The target is methylated-DNA--protein-cysteine methyltransferase from Alphaproteobacteria.

Target sequence: MNVCITWFSLPSPVGVLTVYAINNALSALEWGRAPKCKKKPAKVLSGAYEQLEAYFTHKRRHFDLNLAPAGTQFQISVWKAIDKVPYGETRTYGYIAKKLKSSARAVGTACAYNPLPIIIPCHRILGSGGQMTGYSGGAGVETKAQLLHLEGVNLV

Starting minibinder: MNKEKIEKLKKIFEKLQKISPQDPKAIKLFKETMEVVEELVKEVKNKELKEKLIEFLEDQKEIIKSLEKKFIHRFYKGLAALSSLIEVLEEN

All structures and binding effects here are computed, and however plausible they seem, none has been measured.

Q: What happens when the binder's arginine 74 is changed to serine and glutamate 91 to aspartate?

A: Predicted binding is essentially unchanged, and the starting design stays. Loop residue 74 loses its salt bridge to the target's Glu30, and residue 91, in helix 4, loses its bridge to the target's Lys38. New contacts, including a hydrogen bond from binder Gln22 to target Gln75, may compensate.

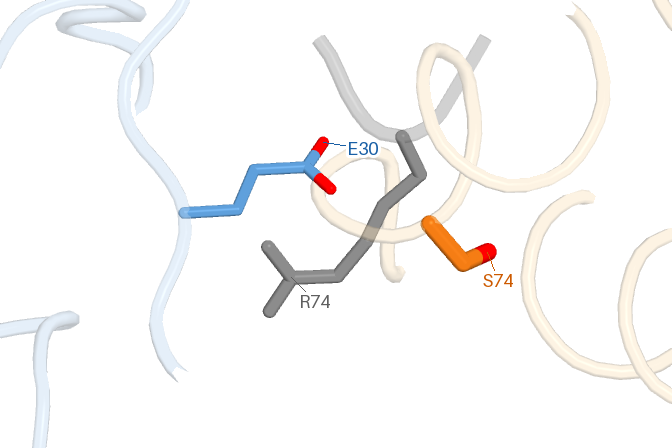
Arginine 74 to serine near Glu30, with the old side chain gray, the new one orange and target residues blue. Throughout, dashed lines are the polar contacts of just the one model drawn; only those that persist from model to model count as bonds in the text.

Q: How does changing lysine 70 to tryptophan affect the starting design?

A: Predicted affinity is lower, so the mutation is dropped. Both side chains rest against the target's Tyr113 from this loop position, and the contacts do not explain the decline.

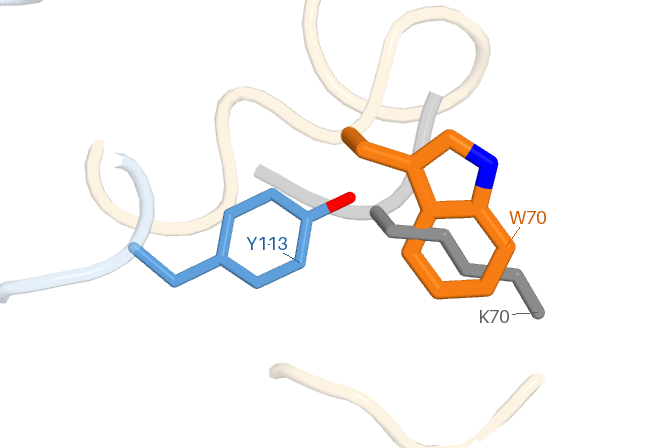
Lysine 70 to tryptophan, beside the target's Tyr113.

Q: What about glutamate 91 to aspartate on its own?

A: The mutant scores about level with the starting design, which is retained. Aspartate keeps the salt bridge to the target's Lys38, suggesting that either acid can serve here.

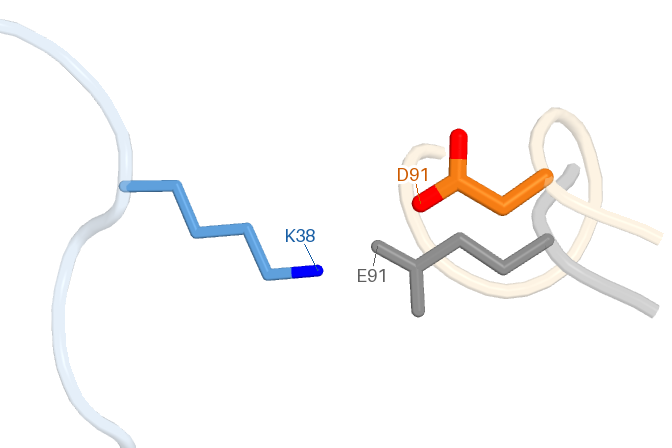
Glutamate 91 to aspartate, with the target's Lys38.

Q: What follows from tyrosine 76 to asparagine together with serine 84 to tryptophan, both in helix 4?

A: Predicted binding is greatly reduced, and neither is kept. Tyr76 lay against the target's Ile5, Tyr20, Ile22, Ser27 and Ala28, while Ser84 only grazed its Trp7 and Pro35. The mutant cannot be placed reliably on the target. Losing the ring or adding bulk at 84 could each be responsible.

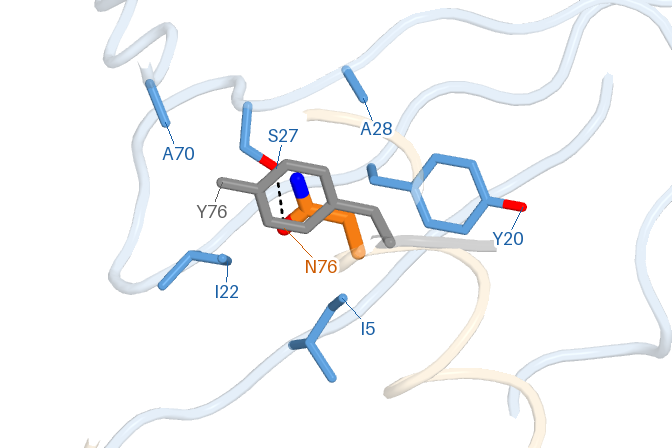
Tyrosine 76 to asparagine, among the target's Ile5, Tyr20, Ile22, Ser27 and Ala28.

Q: How does the design fare with glutamate 91 changed to arginine?

A: It scores below the starting design and is set aside. The salt bridge to the target's Lys38 gives way to two positive charges close together. Since aspartate was tolerated, repulsion is a likely cause.

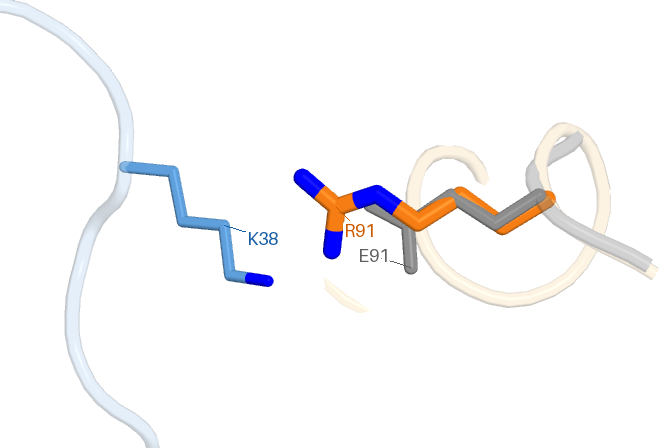
Glutamate 91 to arginine, next to the target's Lys38.

Q: What is the effect of lysine 69 to phenylalanine with tyrosine 76 to methionine?

A: Predicted affinity is much lower, and both are discarded. Lys69, in helix 3, brushed the target's Tyr113, whereas phenylalanine finds no stable partner. Met76 reaches much of the tyrosine's patch but misses target Ser27, and the binder shifts. A flexible chain may substitute poorly for a flat ring, though this pair cannot establish that.

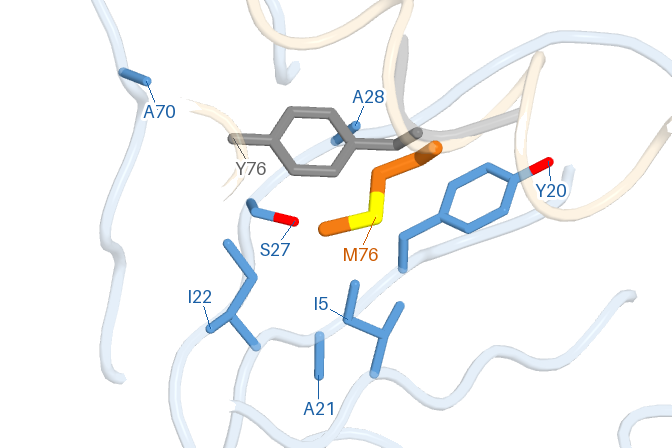
Tyrosine 76 to methionine, near the target's Ile5, Tyr20, Ile22, Ser27 and Ala28.

Q: What if tyrosine 76 becomes isoleucine and alanine 80 becomes glutamate?

A: The mutant scores far below the starting design, which stays. The binder sits differently, with Ile76 reaching only the target's Ile5 and Tyr20. Ala80, a helical turn along, nestled against target Trp7 and Tyr20; glutamate instead pairs with target Lys39. That salt bridge apparently cannot repay the packing lost at the two positions.

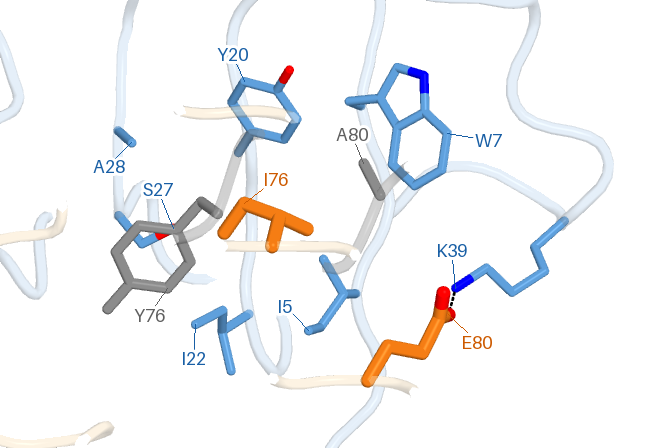
Tyrosine 76 to isoleucine and alanine 80 to glutamate, with target residues including Ile5, Trp7, Tyr20 and Lys39.

Q: What does serine 83 to aspartate do?

A: Predicted binding is improved, making this the best design so far. The helix 4 residue still touches the target's Trp7, and its hydrogen bond to target Lys39 becomes a salt bridge. Adding charge on a short side chain probably explains the gain, although contacts elsewhere also rearrange.

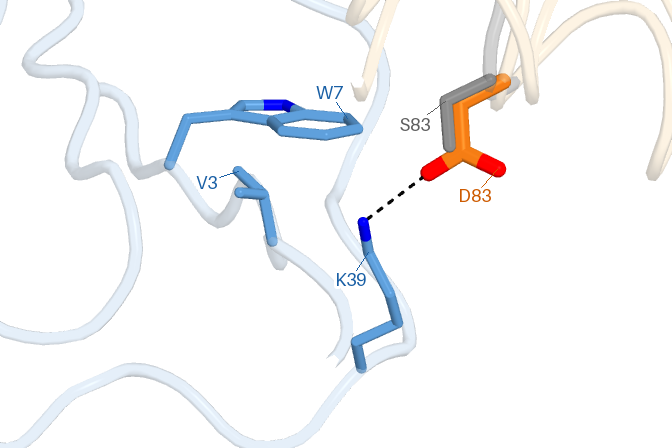
Serine 83 to aspartate, with the target's Val3, Trp7 and Lys39.

Q: With Asp83 in place, what comes of tyrosine 76 to glutamine?

A: Predicted affinity is far lower, so tyrosine stays. No dependable model of the complex emerges. As the only mutation, this shows the position itself matters, presumably because a polar amide cannot cover the largely nonpolar patch around the target's Ile5, Tyr20 and Ile22.

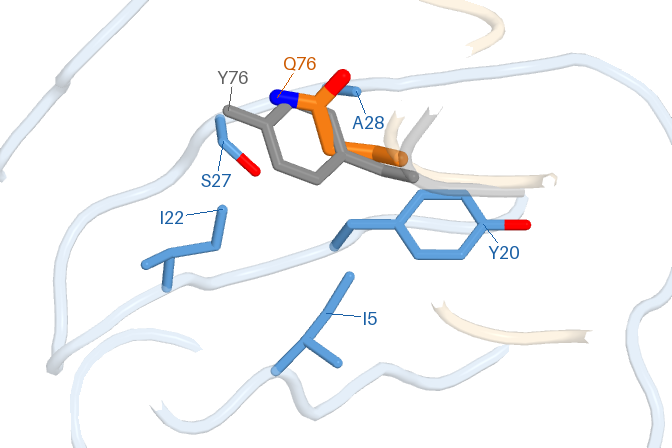
Tyrosine 76 to glutamine, among the target's Ile5, Tyr20, Ile22, Ser27 and Ala28.

Q: How do proline 21 to alanine and valine 88 to aspartate change the best design so far?

A: Predicted affinity is higher, and both are carried forward. Loop residue 21 gives up a marginal contact with the target's Ala70. In helix 4, Val88 had no lasting partner, but aspartate forms a salt bridge with target Lys38. Binder Gln22 also gains contacts with target Gln75 and Tyr113. The bridge is a plausible contributor, but neither mutation is tested alone.

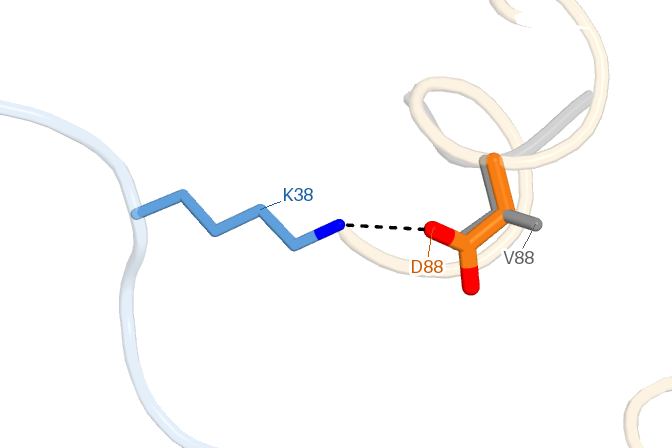
Valine 88 to aspartate beside the target's Lys38, with the old binder laid onto the new pose.

Q: What results from phenylalanine 71 to valine plus glutamate 87 to arginine?

A: Predicted binding is reduced, and the pair is dropped. Loop residue 71 loses its faint contact with the target's Ser136. Glu87 lightly touched target Lys38 and Lys39; arginine brings positive charge against Lys39, and binder Glu91 loses its bridge to Lys38. Repulsion seems likely, but the loop mutation may contribute too.

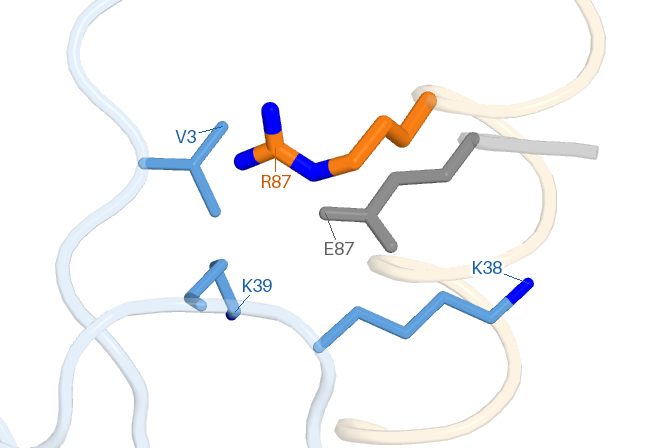
Glutamate 87 to arginine, with the target's Val3, Lys38 and Lys39.

Q: And phenylalanine 71 to leucine alone?

A: This mutant scores far below the best design so far, so Phe71 remains. Leucine leans on the target's Tyr113, where phenylalanine only skimmed its Ser136. Binder Gln22 loses target Gln75 and Tyr113, yet new hydrogen bonds appear elsewhere, so the contacts do not readily explain so large a fall. The ring may help shape the binder's loop.

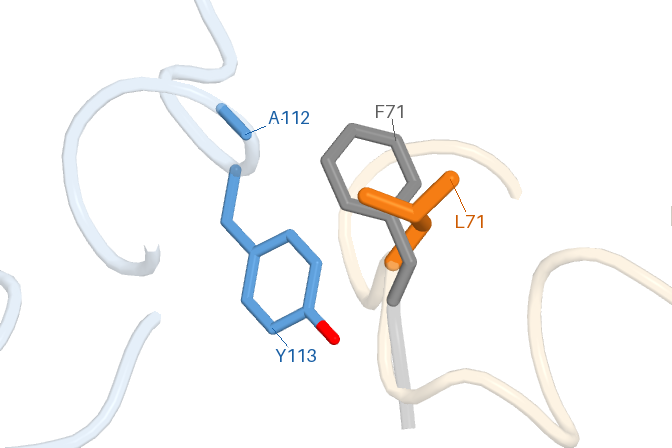
Phenylalanine 71 to leucine near the target's Ala112 and Tyr113, with the old binder laid onto the new pose.

Q: What happens on changing aspartate 83 to glutamate?

A: Predicted binding is sharply reduced, and aspartate is retained. The salt bridge to the target's Lys39 survives, but residue 83 leaves target Ile5 and the binder shifts. Charge alone seems insufficient: the extra methylene may disturb a spacing that suits serine and aspartate.

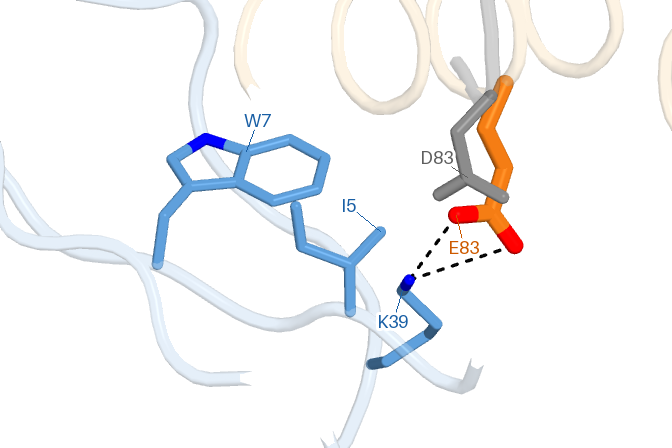
Aspartate 83 to glutamate, with the target's Ile5, Trp7 and Lys39.

Q: How does tyrosine 76 to methionine fare by itself?

A: Predicted affinity is much lower, and the mutation is not kept. Tyr76 was contacting the target's Tyr20, Ser27 and Ala28, with a backbone hydrogen bond to its Glu30. With methionine, the binder's placement becomes uncertain. Together with the other substitutions here, this suggests that the tyrosine's size and shape matter beyond hydrophobicity.

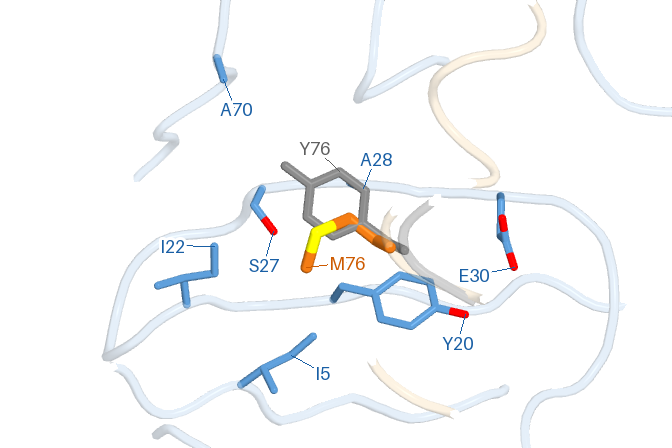
Tyrosine 76 to methionine, amid target residues including Tyr20, Ser27, Ala28 and Glu30.

Q: What does serine 84 to valine bring?

A: The mutant scores above the best design so far and replaces it. Serine made only glancing contact with the target's Trp7, Pro35 and Lys36, while valine packs against Trp7. A compact nonpolar group probably suits that indole ring, even though binder Ala80 loses touch with target Tyr20. Tryptophan here was tried only alongside a Tyr76 mutation, so the size limit is unknown.

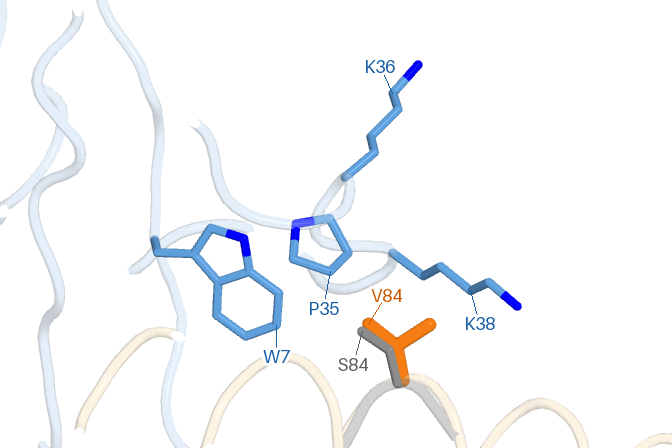
Serine 84 to valine, with the target's Trp7, Pro35, Lys36 and Lys38.

Q: What is the outcome of phenylalanine 13 to leucine with isoleucine 72 to valine?

A: Predicted binding is improved, and both are kept. Residue 13, in helix 1, moves its contact from the target's Ile5 to Val3, while binder Gln17 gains contact with target Ile5 and Ile22. Loop residue 72 stays against target Tyr113. The smaller side chains may allow a closer fit, but their contributions cannot be separated.

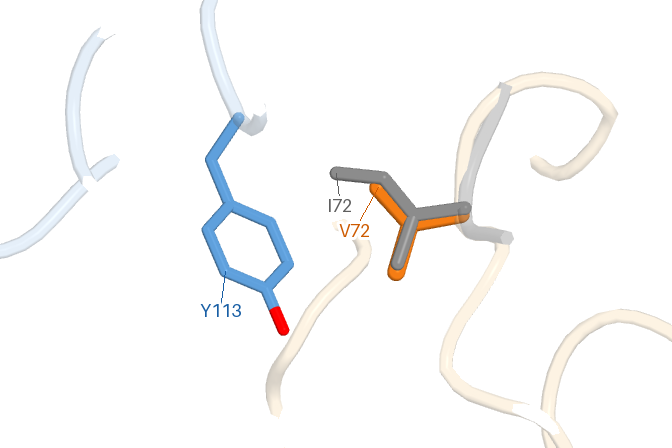
Isoleucine 72 to valine, beside the target's Tyr113.

That mutant is the best design overall, with a confidently modelled interface and predicted affinity far higher than at the start. It carries the new residues Leu13, Ala21, Val72, Asp83, Val84 and Asp88.

Final sequence: MNKEKIEKLKKILEKLQKISAQDPKAIKLFKETMEVVEELVKEVKNKELKEKLIEFLEDQKEIIKSLEKKFVHRFYKGLAALDVLIEDLEEN

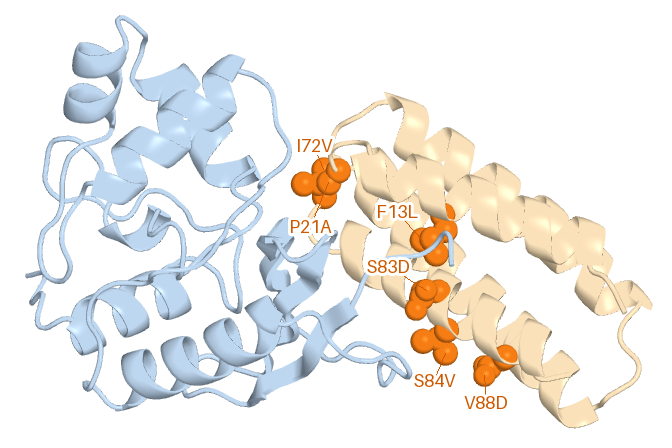
The final complex, with the target pale blue, the binder pale orange and side chains that differ from the start as orange spheres.

Against this target, the predictions favor an interface built on helix 4. Binder position 76 should stay tyrosine, lying against the target's Tyr20, Ser27, Ala28 and Glu30. Small nonpolar side chains, Ala80 and Val84, suit the target's Trp7, while binder Leu13, Gln17 and Leu79 cover its Val3 and Ile5. The target's lysines favor acids: aspartate specifically at binder position 83 for Lys39, and Glu87, Asp88 and an acid at 91 toward Lys38. In the binder's loops, Gln22, Val72 and His73 meet the target's Tyr113, and Phe71 is worth keeping despite its slight direct contact.

The predictions argue against replacing binder Tyr76 with a smaller or flexible side chain, lengthening Asp83, putting tryptophan at 70 or leucine at 71, and placing positive charge near the target's Lys38 and Lys39.